Changing a minibinder against a bacterial antitoxin domain

The starting design is a helical minibinder of 82 residues that lays its first and third helices against the target, an antitoxin Xre/MbcA/ParS-like toxin-binding domain-containing protein from Gammaproteobacteria. Every structure here is computed, and every verdict on binding comes from a prediction of the interface rather than a measurement.

Target sequence: MIKLPEELKDLSNSYLGESAWNRFVSNLYSCNATTDELCNIGIPKDMAKAIICKVGPVEHSRRWLGTNIPALSNYKPMEILKNYQDGERVIRAVLMRMP

Starting design: SSEFYARMYKRAEAARDRYMRGGITTEEFERELRRILREVLEQAAKEEEEEGGSEEAEDRRFFREMVLMYLLRMIRILRRLQ

Predicted starting complex, target first:
Amino acid sequence: MIKLPEELKDLSNSYLGESAWNRFVSNLYSCNATTDELCNIGIPKDMAKAIICKVGPVEHSRRWLGTNIPALSNYKPMEILKNYQDGERVIRAVLMRMP
Amino acid sequence: SSEFYARMYKRAEAARDRYMRGGITTEEFERELRRILREVLEQAAKEEEEEGGSEEAEDRRFFREMVLMYLLRMIRILRRLQ
Repeated sequence: MIKLPEELKDLSNSYLGESAWNRFVSNLYSCNATTDELCNIGIPKDMAKAIICKVGPVEHSRRWLGTNIPALSNYKPMEILKNYQDGERVIRAVLMRMP
Repeated sequence: SSEFYARMYKRAEAARDRYMRGGITTEEFERELRRILREVLEQAAKEEEEEGGSEEAEDRRFFREMVLMYLLRMIRILRRLQ
């Protein structure tokens, strides 16, 4: 695991913690869309639900995971999750900021 | 280009950050979001004259949808507060 890029530190530090994340996930509307395809590529189930609810159907969400995203300082979400320390907190934080 | 829509997304996020810090009112925030939306829709109308199956066109459509979704959801939230 590589040290988190400096550009992502503020977002990482804005993460409200496990309790807040669990409340956020429990308040997501019921998703009938399957999370299996995201879980199959290594996304935790709770995060997969949040991605589908905030980003969209699986094909769109897979594209999002592989695209340089402005809210993530033009890093790819999958790159953040796989390569960097604290990557999970960064992605949780950005998902909680999305309307 | 996809860079245009990425800039509009960043512009919308900057407006939200100012709103969350108390630097602008709900009305001022909604007004800025609607200005951004107008610019995005105008750009999208120009792009309808182009045919695209290229990777660049797909990227452009992806970023356009991303910024539109952000703007419309945020405006809906703000209207419910009023």

The binder's third helix runs from a helical patch of the target around His60, Arg63 and Trp64, past a loop carrying Thr67 and Pro70, to the target's terminal Pro99. The first helix meets the target's Pro70 and Arg97. All changes are made to the binder, and each trial is compared with the working design, the best one so far.

Trial 1 makes E58Q and R73L. The binder's Glu58 only grazes the target's Arg63, while its Arg73 rests against target Pro99 and hydrogen bonds to the backbone of Lys54 and Pro99. Introduce the pair and what you get is a large decline in predicted binding. The variant cannot be placed with confidence and is dropped. Leucine has no side-chain donor to replace those hydrogen bonds, a plausible cause, though the two changes cannot be separated.

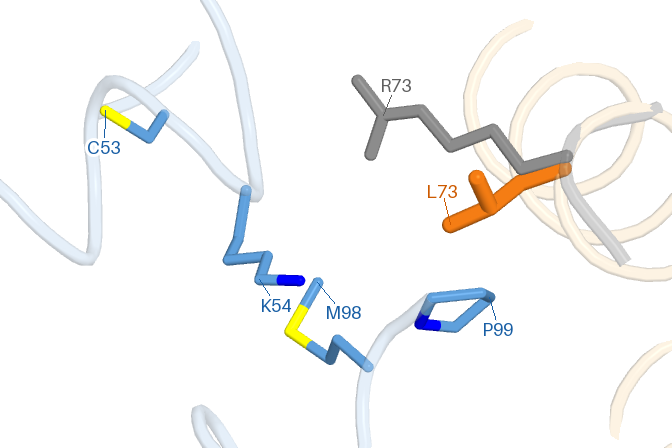
R73L laid onto the earlier design's pose, with the old side chain gray, the new one orange, and target Cys53, Lys54, Met98 and Pro99 blue. Throughout, dashed lines are the polar contacts of just the one model drawn; the description keeps to bonds found in a majority of the models.

Trial 2 combines E65K with R73Y. The binder's Glu65 lies against target His60, and Arg73 is again the residue bonded to the target's backbone. Given these changes, the model would expect greatly diminished binding. No reliable pose emerges, and the working design stays. Tyrosine's rigid ring may be unable to reach where arginine does, but the charge reversal at position 65 could also contribute.

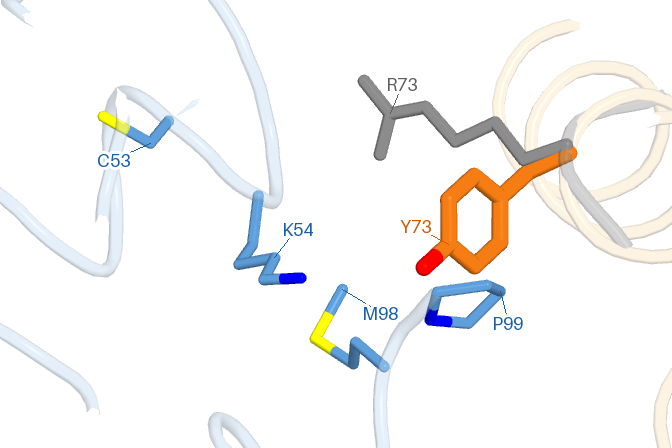
R73Y laid onto the earlier design's pose, near target Cys53, Lys54, Met98 and Pro99.

Trial 3 makes S2A near the start of the first helix, where Ser2 has no lasting contact with the target. Predicted affinity is compromised, and the change is not kept. Ala2 finds no steady partner either, and elsewhere the binder's Arg16 no longer holds its charge close to target Arg97. The contacts do not explain the decline.

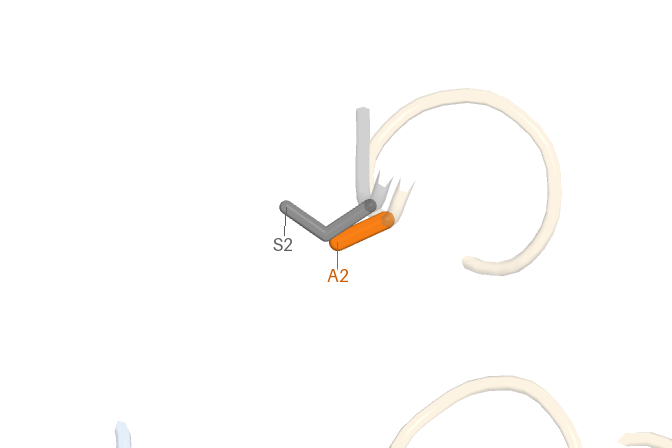
S2A, with no target residue close enough to be drawn.

Trial 4 pairs F62L with R73V. The binder's Phe62 nestles among target His60, Arg63, Trp64 and Thr67, and Arg73 bonds to the backbone at Lys54 and Pro99. As a result of these changes, predicted affinity decreases sharply. The pose becomes uncertain and the pair is discarded. Leucine lacks the broad face of a ring and valine is short and nonpolar, so either could be responsible.

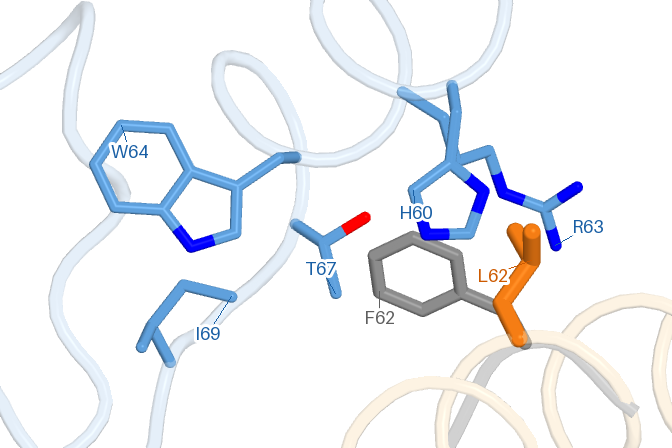
F62L laid onto the earlier design's pose, among target His60, Arg63, Trp64, Thr67 and Ile69.

Trial 5 makes D17Q and F62A. The binder's Asp17 forms a salt bridge with target Arg97, and Phe62 occupies the patch beside target Trp64. Introduce both and computed binding falls steeply. No trustworthy arrangement remains, so neither is retained. Glutamine gives up the negative charge and alanine gives up the whole ring, which probably weakens separate parts of the interface at once.

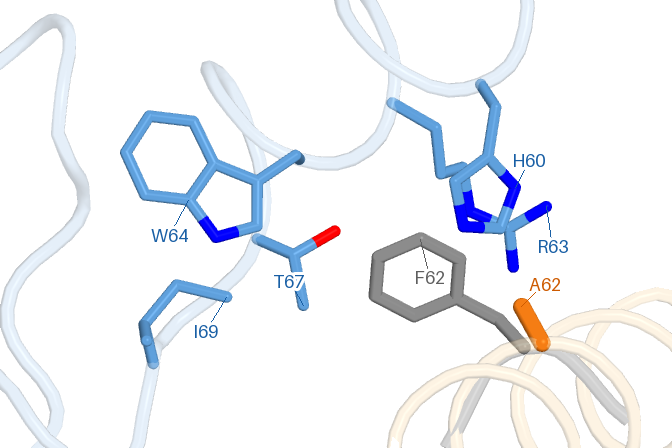
F62A laid onto the earlier design's pose, among target His60, Arg63, Trp64, Thr67 and Ile69.

Trial 6 makes F62M alone, replacing the ring that touches target His60, Arg63, Trp64 and Thr67. Given this change, the model would expect much weaker binding. It finds no convincing pose, and Phe62 stays. Here the effect belongs to one position. Methionine is hydrophobic and fairly large, so the patch seems to need more than oily bulk, perhaps the flat, rigid shape of phenylalanine.

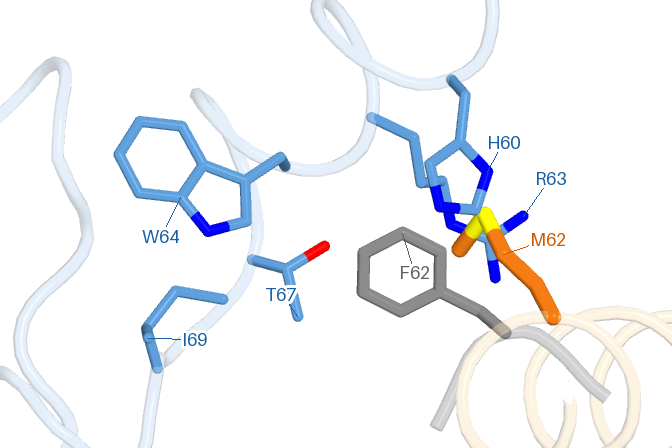
F62M laid onto the earlier design's pose, among target His60, Arg63, Trp64, Thr67 and Ile69.

Trial 7 combines F62Q with Y70L. Both are aromatic positions on the third helix, with Phe62 beside target Trp64 and Tyr70 against target Pro99. Predicted affinity is badly compromised. The binder has no dependable placement, and the working design stands. A polar, flexible glutamine probably suits the Trp64 patch poorly, and since changing Phe62 alone can do this much harm, we learn little about Tyr70.

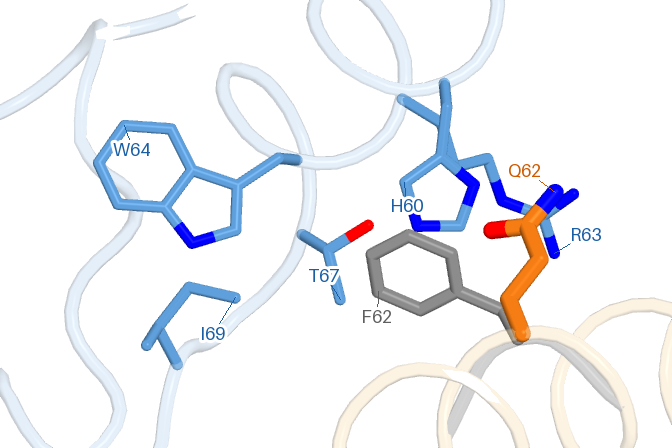
F62Q laid onto the earlier design's pose, among target His60, Arg63, Trp64, Thr67 and Ile69.

Trial 8 makes E58R and D59F. The binder's Glu58 brushes target Arg63, and its Asp59 forms a salt bridge with that same arginine. As a result of the pair, modelled affinity decreases greatly. The complex is left without a clear pose, and both changes are dropped. Together they remove two negative charges and add a positive one near an arginine, which likely turns attraction into repulsion.

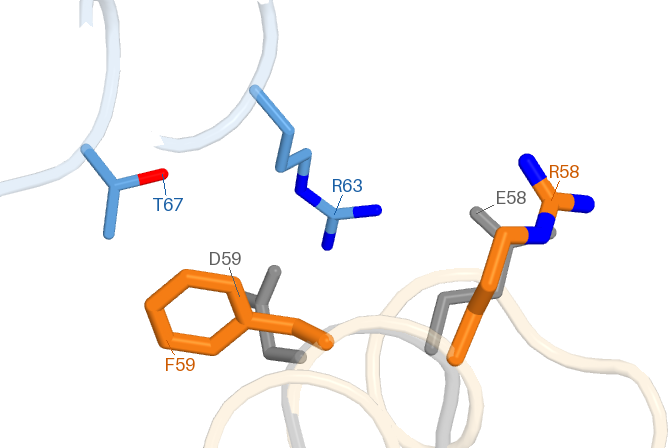
D59F and E58R laid onto the earlier design's pose, near target Arg63 and Thr67.

Trial 9 makes D59S and F62Y, changing the salt-bridge partner of target Arg63 and the ring that lies against it. Introduce these and you get a large decline in expected binding. The model cannot settle on a pose, and the working design is unchanged. Tyrosine preserves the ring but adds a hydroxyl that may not fit. Serine's lack of charge could equally be the cause, so tyrosine is not ruled out.

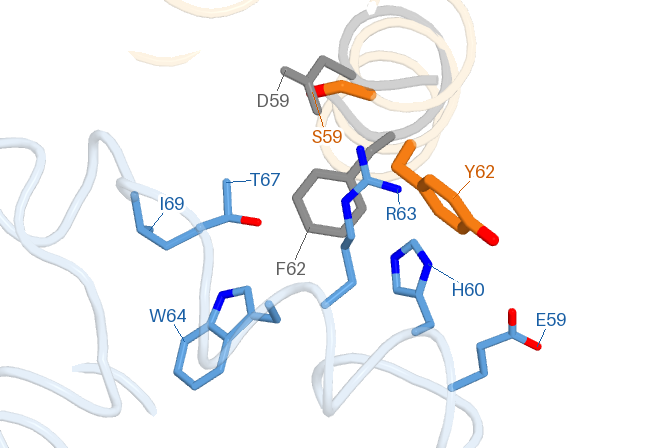
F62Y and D59S laid onto the earlier design's pose, near target Glu59, His60, Arg63, Trp64, Thr67 and Ile69.

Trial 10 makes A6L and D17A in the first helix. Ala6 has only glancing contact with target Pro70, while Asp17 pairs with target Arg97. Given both changes, the model would expect binding that is far weaker. No credible pose is found and neither is kept. As in trial 5, losing the acid opposite Arg97 is a likely factor, but again another change comes with it.

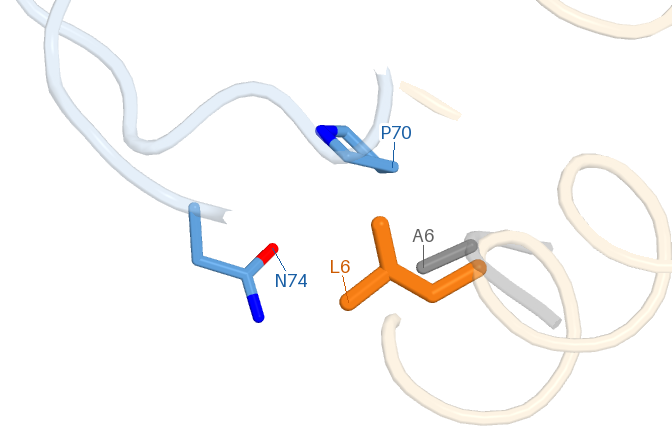
A6L laid onto the earlier design's pose, near target Pro70 and Asn74.

Trial 11 makes only D59Y, replacing the aspartate that pairs with target Arg63. Predicted affinity is severely compromised. The placement is again unreliable, so Asp59 stays. An aromatic ring can stack against arginine, but apparently that is no substitute here. A need for the negative charge would fit the results with tyrosine, phenylalanine and serine alike.

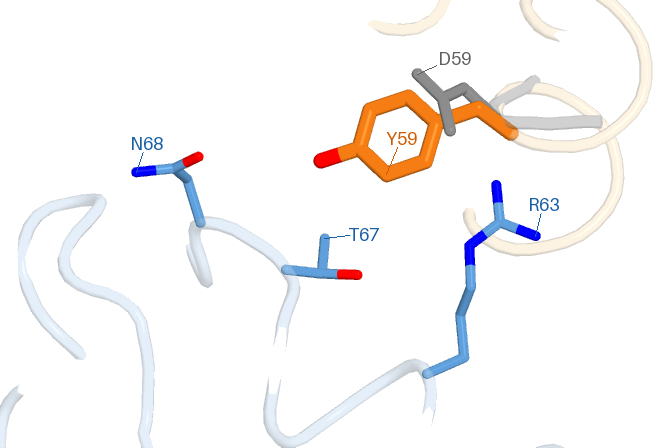
D59Y laid onto the earlier design's pose, near target Arg63, Thr67 and Asn68.

Trial 12 makes R16A. The binder's Arg16 lies along target Arg97 and hydrogen bonds to its backbone, which brings two positive charges close together. As a result of the change, predicted affinity decreases steeply. The variant has no well-defined pose and is set aside. The long side chain's packing and hydrogen bond seem to outweigh the repulsion, perhaps because nearby Asp17 offsets the charge.

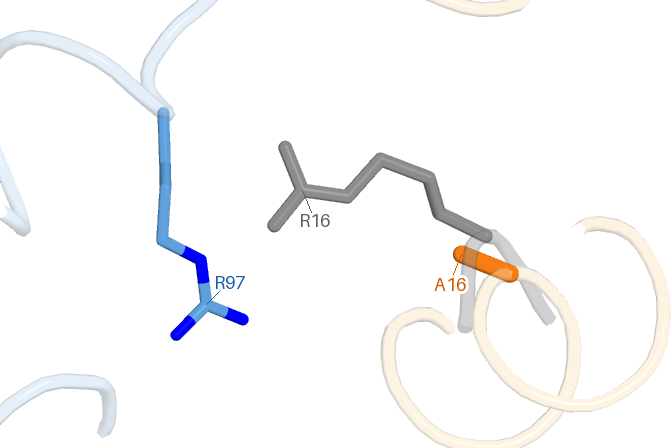
R16A beside target Arg97.

Trial 13 makes R73K, keeping the positive charge on the residue that bonds to the backbone of target Lys54 and Pro99. Introduce it and what you get is a decline in computed binding, so Arg73 remains. Lys73 still rests against Pro99, but the hydrogen bonds disappear. Charge alone seems insufficient. Arginine's forked guanidinium group can donate in several directions, which none of the replacements tried here can match.

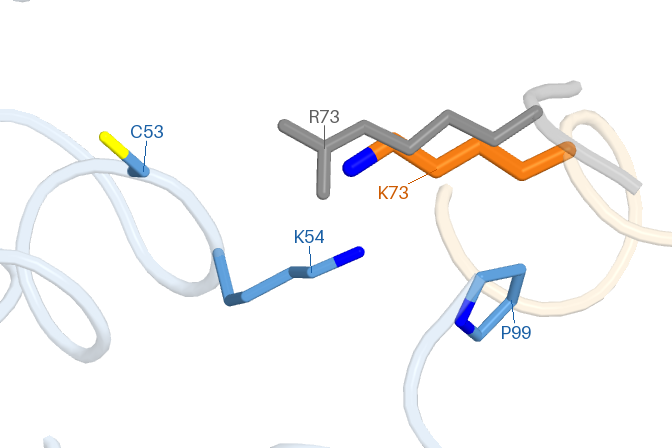
R73K near target Cys53, Lys54 and Pro99.

Trial 14 pairs E58Q with M66Y. The binder's Glu58 sits at the fringe of target Arg63, and Met66 leans on target Pro70. Given this pair, the model would expect greatly diminished binding. It offers no firm pose, and the working design is still the starting one. A stiff ring may crowd a space that flexible methionine fits, although E58Q is never tested alone and may share the blame.

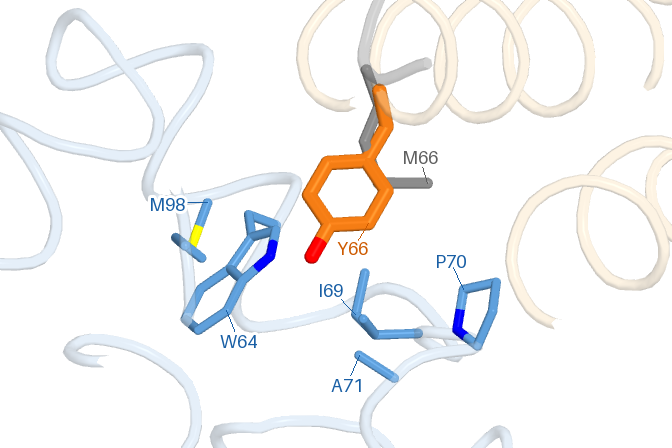
M66Y near target Trp64, Ile69, Pro70, Ala71 and Met98.

Trial 15 makes A6K and M74W. The binder's Ala6 scarcely reaches target Pro70, and Met74 lies against target Pro99. Predicted affinity is greatly improved, and both changes enter the working design. Lys6 now sits against Pro70, and Trp74 against Pro99. The binder's Ile77 also meets Pro99 and its Arg73 gains a hydrogen bond to the backbone of target Cys53, while Met66 loses touch with Pro70. Tryptophan's broad face plausibly suits the proline ring, and lysine reaches farther than alanine, but neither can be credited alone.

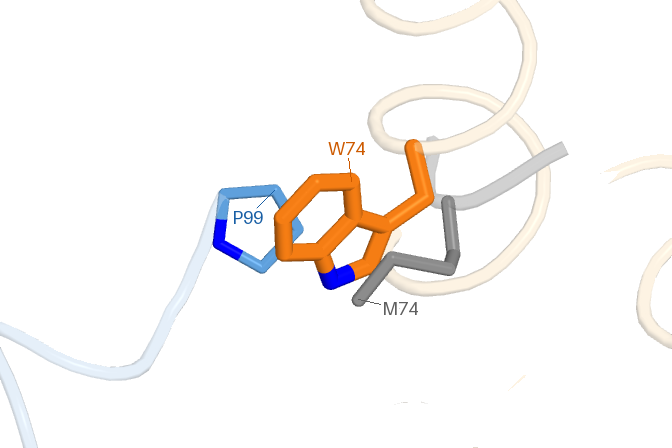
M74W beside target Pro99.

Trial 16 makes F63V on this new background, where the binder's Phe63 touches target Thr67 and Pro70. As a result of the change, predicted affinity increases, and Val63 is carried forward. It keeps contact with Pro70 but not Thr67. The binder's Ser2 gains a backbone hydrogen bond to target Asn74, and Lys6 leaves Pro70 to lie against target Ser73 and form a salt bridge with target Glu7. The new Cys53 bond and Ile77 contact from trial 15 are lost. The smaller side chain may let the first helix settle more favorably against the target's loop.

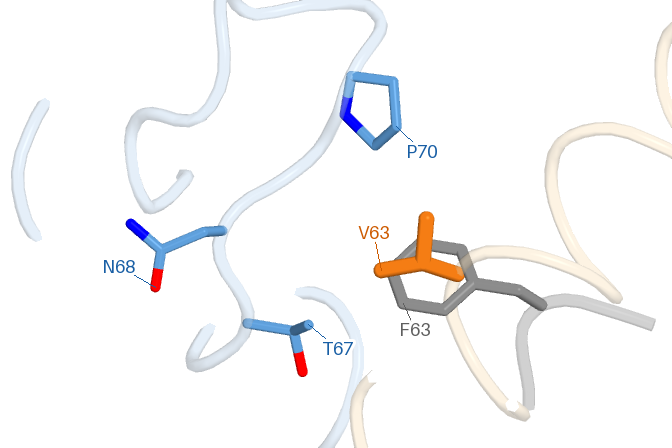
F63V near target Thr67, Asn68 and Pro70.

Trial 17 combines S2A with E13D. In the working design, Ser2 has its backbone hydrogen bond to target Asn74, and Glu13 forms a salt bridge with target Arg97. Introduce the pair and you get an improvement in predicted binding, so both are kept. Ala2 and Asp13 preserve those same interactions, and the contacts do not account for the gain. The shorter aspartate might hold its bridge with less loss of flexibility. S2A lowered predicted binding in trial 3, so either its effect depends on the background or E13D outweighs it.

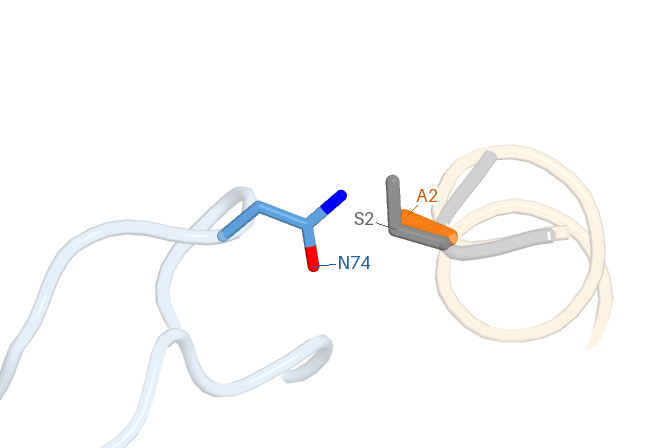
S2A beside target Asn74.

The design from trial 17 is the best overall. It carries S2A, A6K, E13D, F63V and M74W, has a confidently modelled interface, and is predicted to bind far better than the start.

Final design: SAEFYKRMYKRADAARDRYMRGGITTEEFERELRRILREVLEQAAKEEEEEGGSEEAEDRRFVREMVLMYLLRWIRILRRLQ

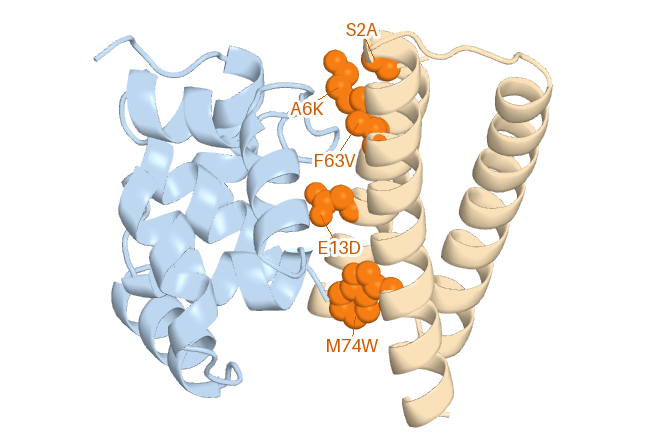
The whole final complex, with the target pale blue, the binder pale orange, and side chains that differ from the start as orange spheres.

At the target's helical patch, the predictions favor phenylalanine at binder position 62, set among His60, Arg63, Trp64 and Thr67, with aspartate at 59 to pair with Arg63. Around target Pro99 they favor the binder's Tyr70, Trp74 and Ile77, together with an arginine at 73 that reaches the backbone of target Lys54. Target Arg97 is best met by the binder's acidic Asp13 and Asp17 alongside the long side chain of Arg16.

At the target's Pro70 loop, the favored design uses valine rather than phenylalanine at binder position 63, with Val67, Tyr5 and Tyr9 also touching the proline. Its Lys6 lies against target Ser73 and Asn74, and the backbone of Ala2 bonds to Asn74. Changes tested alone give the firmest support, for Arg16, Asp59, Phe62, Val63 and Arg73, while the rest is inferred from paired changes or contacts. The predictions argue against removing the acids that face the target's arginines, trimming Arg16, or trading Phe62 or Arg73 for side chains that merely share their hydrophobicity or charge.